# A minibinder for an XRE family regulator

The starting design is a 72-residue helical minibinder modelled against an XRE family transcriptional regulator from Rhodobacterales. Its first two helices and the loop between them lie against the target's main helical body, while helices 2 to 5 hold a helix near the target's C-terminus.

Target: MNETLYPALGMAVRKHREQLGLSQSALGSRVNMARTTITNIEAGGQNIMMHQFVELANALRVKPVELLEEIGDLQAPESAEEQDPAMESLLMKLTKPIKAPKA

Starting design: MTKDEIIEILKKYDFPIELFVVLLGLVEKNPDKFKSEKFLDRLISKLDKKDDEYSKLKDVFLDFKKALKEEN

This is the structural model for those sequences.
Amino acid sequence: MNETLYPALGMAVRKHREQLGLSQSALGSRVNMARTTITNIEAGGQNIMMHQFVELANALRVKPVELLEEIGDLQAPESAEEQDPAMESLLMKLTKPIKAPKA
Amino acid sequence: MTKDEIIEILKKYDFPIELFVVLLGLVEKNPDKFKSEKFLDRLISKLDKKDDEYSKLKDVFLDFKKALKEEN
């Protein structure tokens, strides 16, 4: 589990939801998720897949690329992505998220 | 390639969003590598030796190669 990614996602989701005046239940209805799932996402405790991310971004009226950049910016101080990584290091970084447990 | 183009490619596949964050960061810090067909071929070759769970990731880099050719 990425310890900075999902908290950053949760902060961004909550911010945009509150700016729209939506309850967690209303947002959940828009994306076919239970309110408790929205609560977990906002707390940083829920893994999500790309299709869920796109649906959340659309429901929050934010472009997916902008939401993703916002999340990446929130991670910047703790994540120092390697410049010019060796091929094996790059492969490990790319494959690690795919092998993460789903549930 | 732009972030929008990368996201449009990745939307065709249902990966955890961690992959998007990692990949975008690597592309931003290593743009010449991800614009190199030779480098992409090396990535694909290394992934080809792994289990079929990486077949979709190989397809992502095949799509990157296709996008590079369309920019010519």
């Amino acid at each position: 589990m990425n310890e900075t990614l999902y908290p950053a996602l949760g902060m961004a989701v909550r911010k945009h939801r509150e700016q729209l005046g939506l309850s967690q239940s209303a947002l959940g209805s828009r994306v076919n998720m239970a309110r408790t799932t929205i609560t977990n996402i906002e707390a940083g405790g829920q893994n999500i897949m790309m299709h869920q991310f796109v649906e959340l971004a659309n429901a929050l009226r934010v472009k997916p690329v902008e939401l993703l950049e916002e999340i990446g910016d929130l991670q910047a101080p703790e994540s120092a992505e390697e410049q010019d990584p060796a091929m094996e290091s790059l492969l490990m970084k790319l494959t690690k998220p795919i092998k993460a447990p789903k549930a | 390639m732009t972030k929008d183009e990368i996201i449009e490619i990745l939307k065709k596949y249902d990966f955890p969003i961690e992959l998007f964050v990692v990949l975008l960061g690597l592309v931003e810090k290593n743009p010449d590598k991800f614009k190199s067909e030779k480098f992409l071929d090396r990535l694909i070759s290394k992934l080809d030796k792994k289990d079929d769970e990486y077949s979709k990731l190989k397809d992502v880099f095949l799509d990157f190669k296709k996008a590079l050719k369309e920019e010519n």

All structures and binding effects here come from prediction, not from laboratory tests. Each step mutates the current lead, initially the starting design, and is judged against it. Mutated positions always belong to the binder.

## The central loop and helix 2

Q: Step 1. In helix 2, E18 hydrogen-bonds to target Y6 and touches L5 and P97, while F20 rests on target M50 and L68. Would E18F with F20M disrupt binding?

A: Yes, predicted binding weakens. The pose shifts and F18 reaches target N2, L94 and I98, but the Y6 hydrogen bond goes, M20 misses L68, and binder I17 leaves target L5 and Y6. These losses probably outweigh the gains.

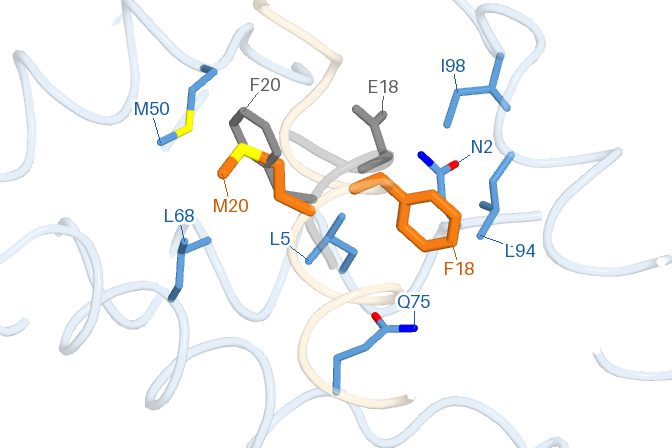
E18F and F20M near target L5, M50, L68 and L94, with old side chains gray, new ones orange and target residues blue. Only one of the repeated predictions is pictured each time, with dashes for its possible hydrogen bonds; a bond that most other predictions lack is treated as absent in the text.

Q: Step 2. Loop residue F15 touches target I98 and pairs backbones with M50; N30 hydrogen-bonds to the target's D84 backbone. F15D with N30M: keep or toss?

A: Toss; predicted binding is far worse. No reliable pose emerges. A charge beside the target's nonpolar M50 may be costly, though N30M could contribute.

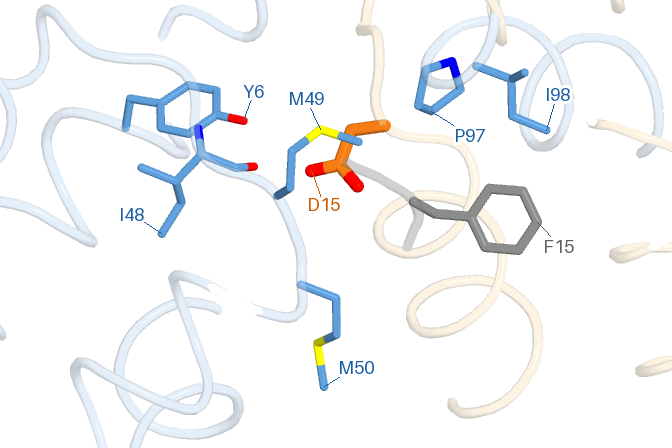
F15D, laid onto the earlier pose, near target M49, M50 and I98.

Q: Step 3. K3 forms a salt bridge with target E69, P16 touches M49, I17 sits among L5, Y6, I48, M50 and F53, and F20 covers M50 and L68. Is the K3L, P16L, I17V, F20I variant an upgrade or a downgrade?

A: A large predicted downgrade, with no dependable placement. Smaller side chains at 17 and 20 may underfill the interface, and losing proline may loosen the loop.

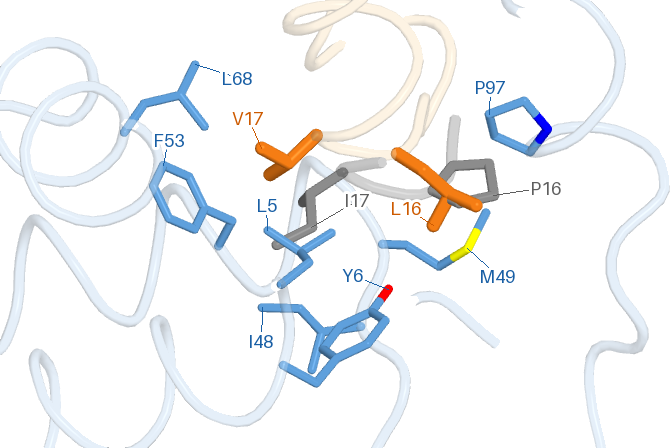
I17V and P16L, laid onto the earlier pose, near target Y6, I48, M49 and F53.

Q: Step 4. F20 contacts target M50 and L68, and L47 in helix 4 contacts L91. Could you tell me whether F20L with L47V improves affinity?

A: No, predicted affinity is steady. L20 keeps both partners, suggesting leucine can replace the ring. V47 loses target L91 at little apparent cost.

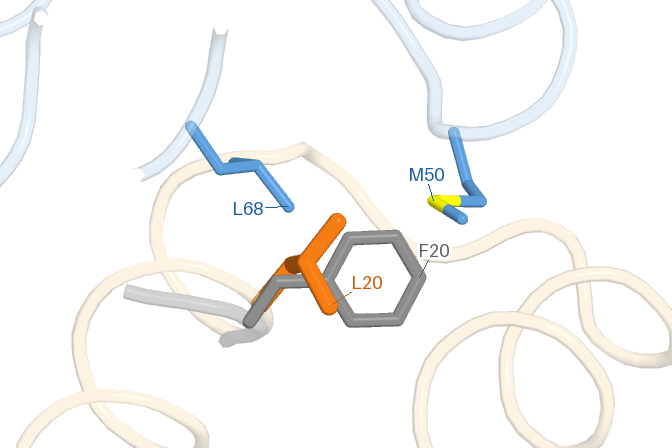
F20L beside target M50 and L68.

## The flanking helices

Q: Step 5. D4 in helix 1 grazes target V65; K46 in helix 4 touches M87 and L91 and pairs with E88. Would ordering D4E with K46R give me a better binder?

A: No, an equivalent one is predicted. E4 stays peripheral, and R46 keeps target E88 and L91 but not M87. Both mutations preserve charge, which may explain the tie.

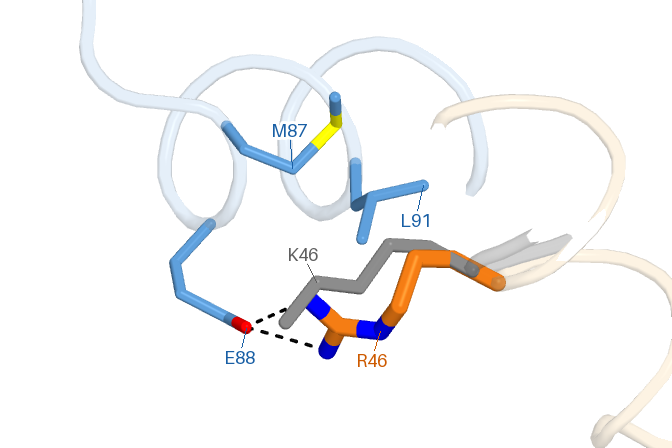
K46R beside target M87, E88 and L91.

Q: Step 6. K3 pairs with target E69, Y13 brushes M50, F15 meets M50 and I98, and K33 in helix 3 engages D84 and P85. What are K3M, Y13K, F15L and K33R likely to do to binding?

A: Likely diminish it. The model cannot place this variant with confidence, so the cause is unclear, although methionine at 3 cannot form a salt bridge.

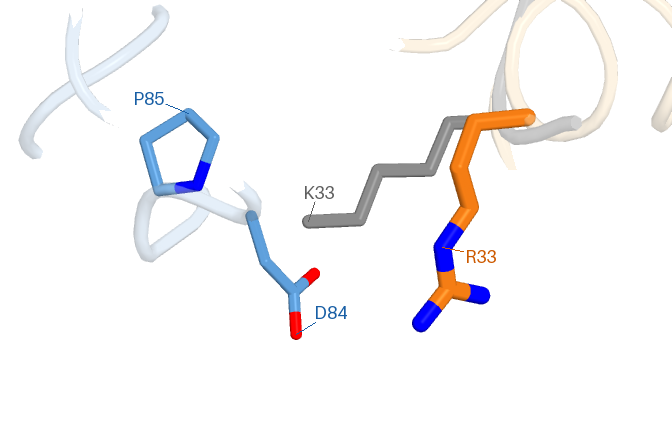
K33R, laid onto the earlier pose, near target D84 and P85.

## Around the target's L5, I48 and M50

Q: Step 7. L10 skims target M50, I17 occupies the pocket around I48 and F53, L19 touches L94, and loop residue Y54 touches T95, I98 and K99. Would L10A, I17F, L19K and Y54F disrupt binding?

A: No, they enhance predicted binding, and this becomes the current lead. F17 keeps the backbone hydrogen bond to target I48 and extends to L9 and L68, plausibly filling the pocket better. A10 settles against target M50, K19 hydrogen-bonds to the K96 backbone, and F54 retains only T95. No mutation can be credited alone.

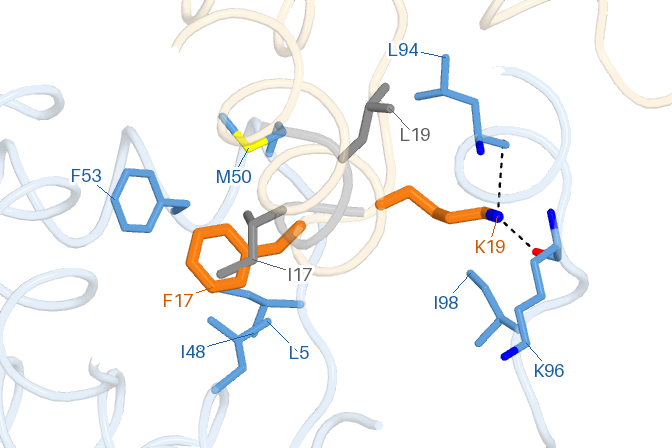
I17F and L19K among target L5, I48, F53, K96 and I98.

Q: Step 8. K11 in helix 1 lies on target H51 and V54, F20 on M50 and L68, K33 on D84, and R42 on M87. K11F, F20Y, K33P and R42A: keep or toss?

A: Toss; modelled binding worsens. F11 finds target M50 and P64, but Y20 loses L68, P33 gives up the D84 salt bridge, and A42 hardly reaches M87. Helix 1 also loses contacts, so the cost may be shared.

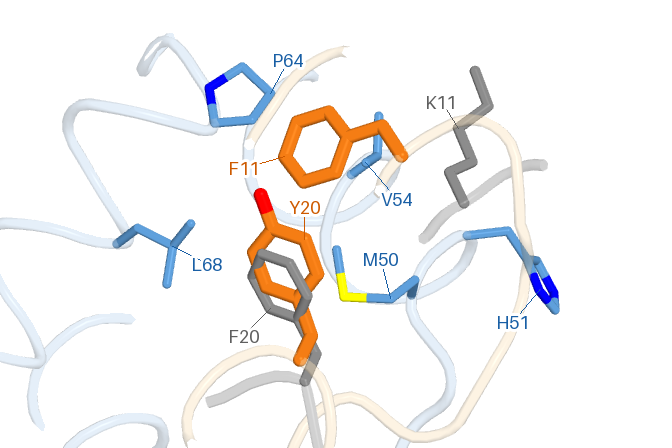
K11F and F20Y near target M50, V54, P64 and L68.

Q: Step 9. A10 touches target M50, F17 fills the pocket, K19 bonds to the K96 backbone, and L26 meets L90, K93 and L94. Is the A10V, F17N, K19R, L26Y variant an upgrade or a downgrade?

A: A steep predicted downgrade, without a trustworthy pose. Small, polar asparagine in a hydrophobic pocket is a plausible cause, though it is not tested alone.

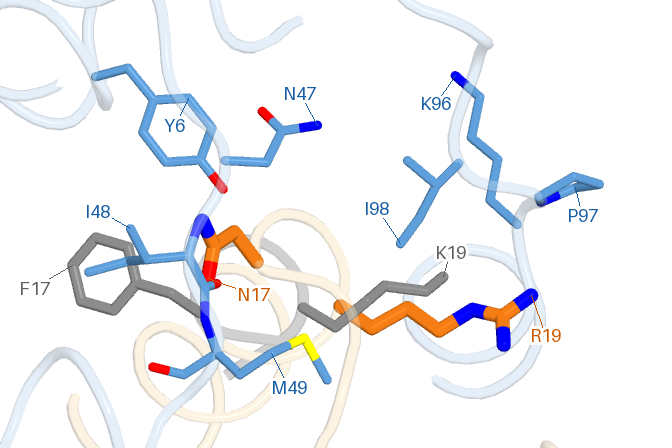
F17N and K19R, laid onto the earlier pose, near target Y6, I48, K96 and I98.

Q: Step 10. D14 lies against target M49 and H51, F17 in the pocket, L24 on L68, and L43 on M87. Could you tell me whether D14Y, F17L, L24R and L43I improve affinity?

A: No, predicted affinity drops sharply. L17 keeps only target I48 and F53, Y14 loses M49, and I43 stays on M87. R24 gains a salt bridge to target D73, which apparently cannot offset losses such as the emptier pocket.

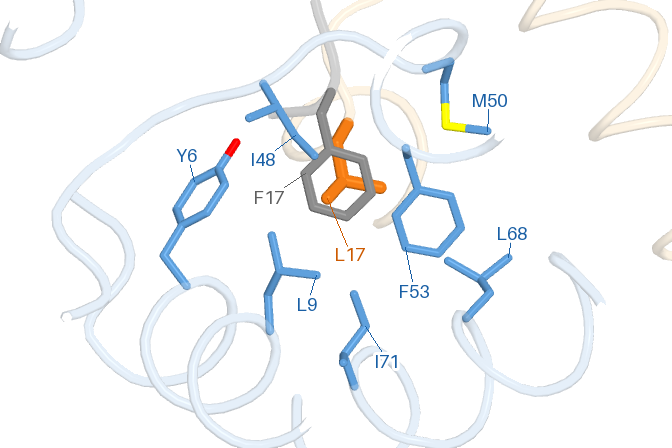
F17L among target Y6, L9, I48, F53 and L68.

## Helix 1 and the target's C-terminal helix

Q: Step 11. D4 touches target V65, and K50 in helix 4 touches T95. Would ordering D4G with K50Y give me a better binder?

A: No, the prediction is for an equivalent binder. G4 scarcely meets target V65 and Y50 has no lasting contact, suggesting both positions contribute little.

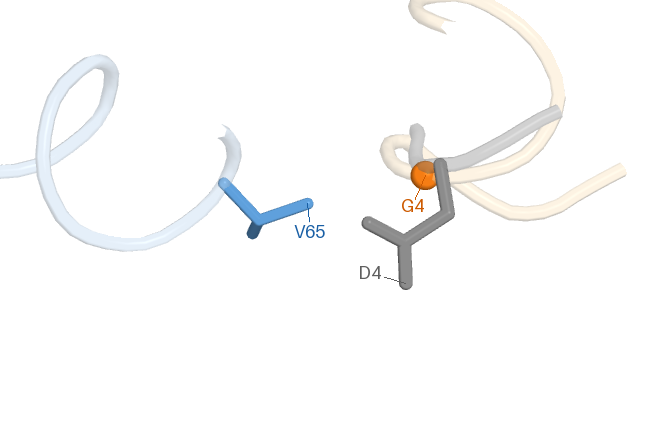
D4G beside target V65.

Q: Step 12. I7 sits on target P64, V65 and L68, K11 on H51 and V54, E18 on N2, L5 and Y6, and L26 on L90, K93 and L94. What are I7F, K11R, E18M and L26P likely to do to binding?

A: Likely diminish it greatly. F7 trades target V65 and L68 for M50, F53 and V54; R11 loses H51; M18 trades N2 for I98. P26 keeps only target L90, and proline may also distort helix 2.

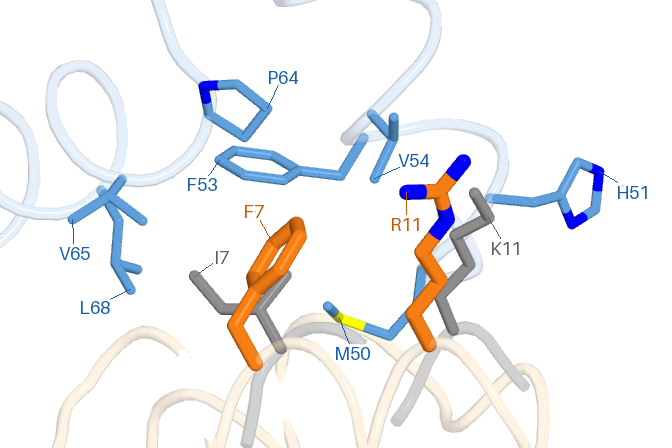
I7F and K11R near target M50, H51, V54, P64 and V65.

Q: Step 13. I7 meets target P64, V65 and L68, E18 meets N2, L5 and Y6, and L23 meets L94; F34 has no stable partner in this model. Would I7K, E18I, L23V and F34K disrupt binding?

A: Yes, predicted binding is severely disrupted, and the pose is uncertain. Lysine at 7 would bring a charge to a nonpolar patch, and F34K might unsettle the binder's fold.

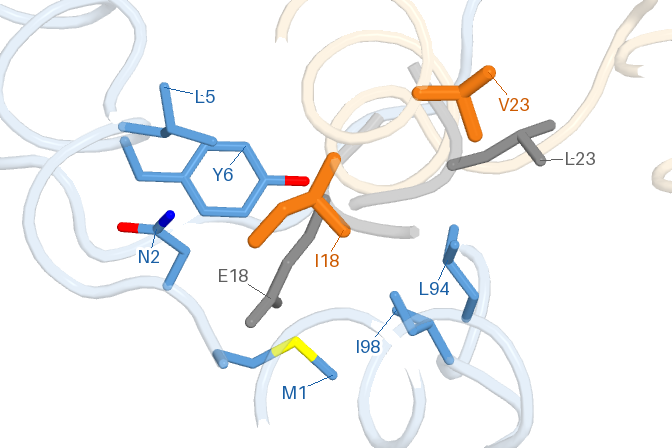
E18I and L23V near target L5, Y6 and L94.

Q: Step 14. F15 pairs backbones with target M50, and K46 engages M87, E88 and L91. F15M with K46R: keep or toss?

A: Keep; predicted binding improves, giving a new current lead. M15 preserves the backbone bond and R46 the salt bridge, while binder K19 and L43 gain target L94 and L90. K46R made no evident difference alongside D4E in step 5, which hints at F15M, but the contacts offer no clear explanation.

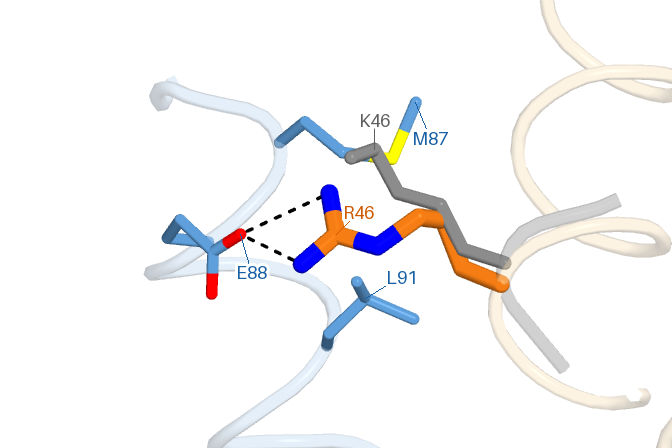
K46R with target M87, E88 and L91.

Q: Step 15. K11 rests on target H51 and V54, and V22 on K93; binder D51 and A67 make no regular target contact. Is the K11L, V22I, D51G, A67I variant an upgrade or a downgrade?

A: A predicted upgrade, and it becomes the current lead. L11 keeps the same partners with an uncharged side chain that may suit target V54, and I22 adds target M1. G51 and I67 remain off the interface, so any effect of theirs is probably indirect.

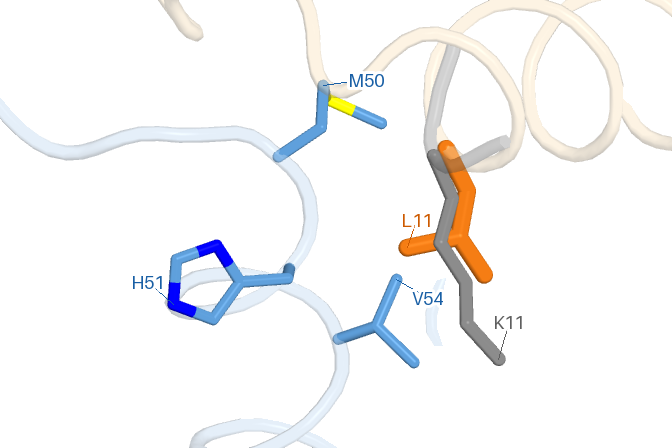
K11L beside target M50, H51 and V54.

## Around the target's L68 and L94

Q: Step 16. In helix 2, L23 touches target L94 and L24 touches L68. Could you tell me whether L23E with L24P improves affinity?

A: No, computed affinity falls steeply. Both contacts vanish, as do binder D14's hydrogen bonds to the target's M50 and H51 backbone. Glutamate probably suits a leucine partner poorly, and proline may break the helix.

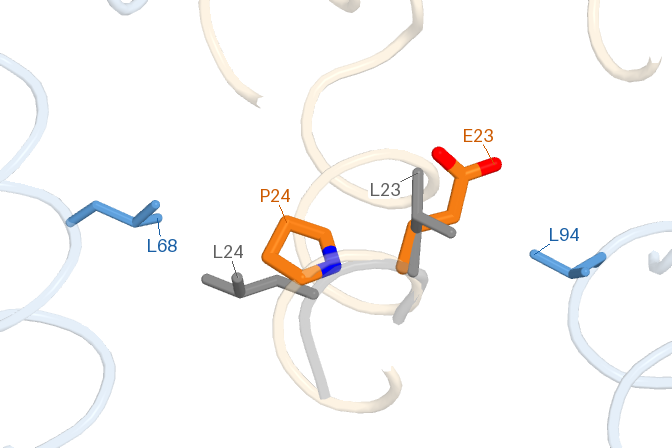
L23E and L24P near target L68 and L94.

Q: Step 17. K19 hydrogen-bonds to the target's K93 and K96 backbone and touches I98; F20 covers M50 and L68. Would ordering K19M with F20Y give me a better binder?

A: No, a worse one is predicted. M19 touches target L94 and I98 but loses those hydrogen bonds. Y20 keeps its partners, though its hydroxyl may fit this greasy site badly, consistent with step 8.

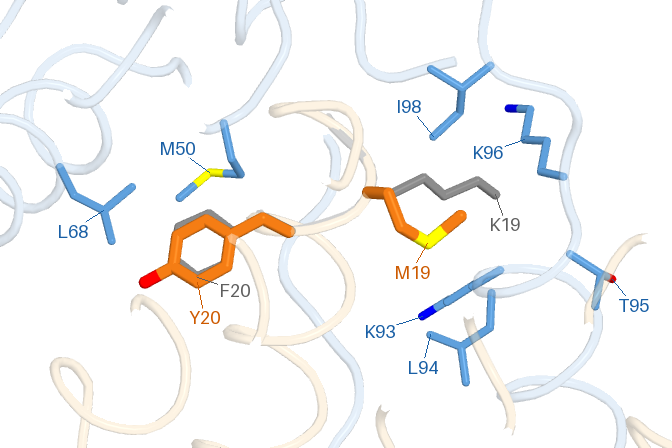
K19M and F20Y near target M50, L68, K93, L94 and K96.

Q: Step 18. In helix 1, I7 lies on target P64, V65 and L68, and A10 on M50. What are I7T and A10L likely to do to binding?

A: Likely diminish it severely. T7 only brushes target V65, L10 has no consistent contact, and binder L11 leaves target H51 and V54. A smaller, polar residue at 7 and a bulkier one at 10 seem to unseat helix 1.

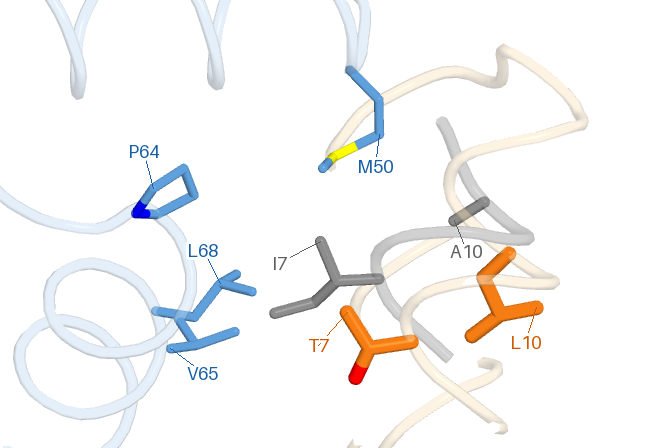
I7T and A10L near target M50, P64, V65 and L68.

## What the target wants

The best design comes from step 15 and carries L10A, K11L, F15M, I17F, L19K, V22I, K46R, D51G, Y54F and A67I. It is predicted to bind far better than the start, with a confidently modelled interface.

Final design: MTKDEIIEIALKYDMPFEKFVILLGLVEKNPDKFKSEKFLDRLISRLDKKGDEFSKLKDVFLDFKKILKEEN

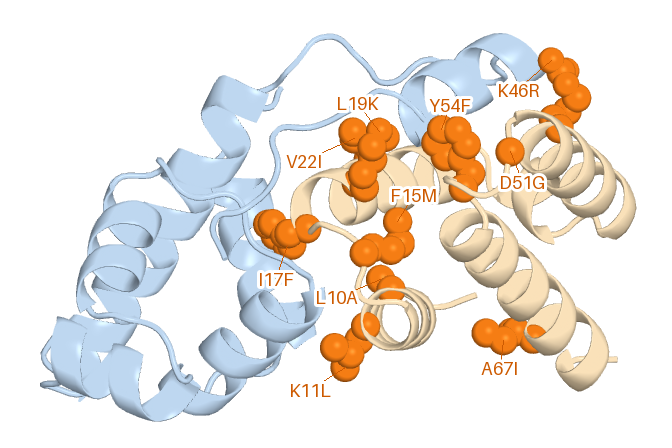
The final complex, with the target pale blue, the binder pale orange and the side chains changed from the start as orange spheres.

Mutations always came in groups, so single-position preferences are inferences. The predictions favor phenylalanine at binder position 17, filling the target's L5, Y6, L9, I48, F53 and L68 pocket, and phenylalanine or leucine at 20 against M50 and L68. Helix 1 fares best with isoleucine at 7, small alanine at 10 and leucine at 11. Binder L23, L26, F39 and L43 supply a hydrophobic surface for the target's helix from M87 to L94.

The favored polar contacts are backbone pairing of binder 15 and 17 with target M50 and I48, D14 with target H51, and K19 with the target backbone. Binder K3, K33 and R46 form salt bridges with target E69, D84 and E88. Positions 4, 47 and 50 appear tolerant.

The predictions disfavor variants with proline in helix 2, polar or charged residues at 7, 15, 17 or 23, smaller residues at 17, or tyrosine at 20.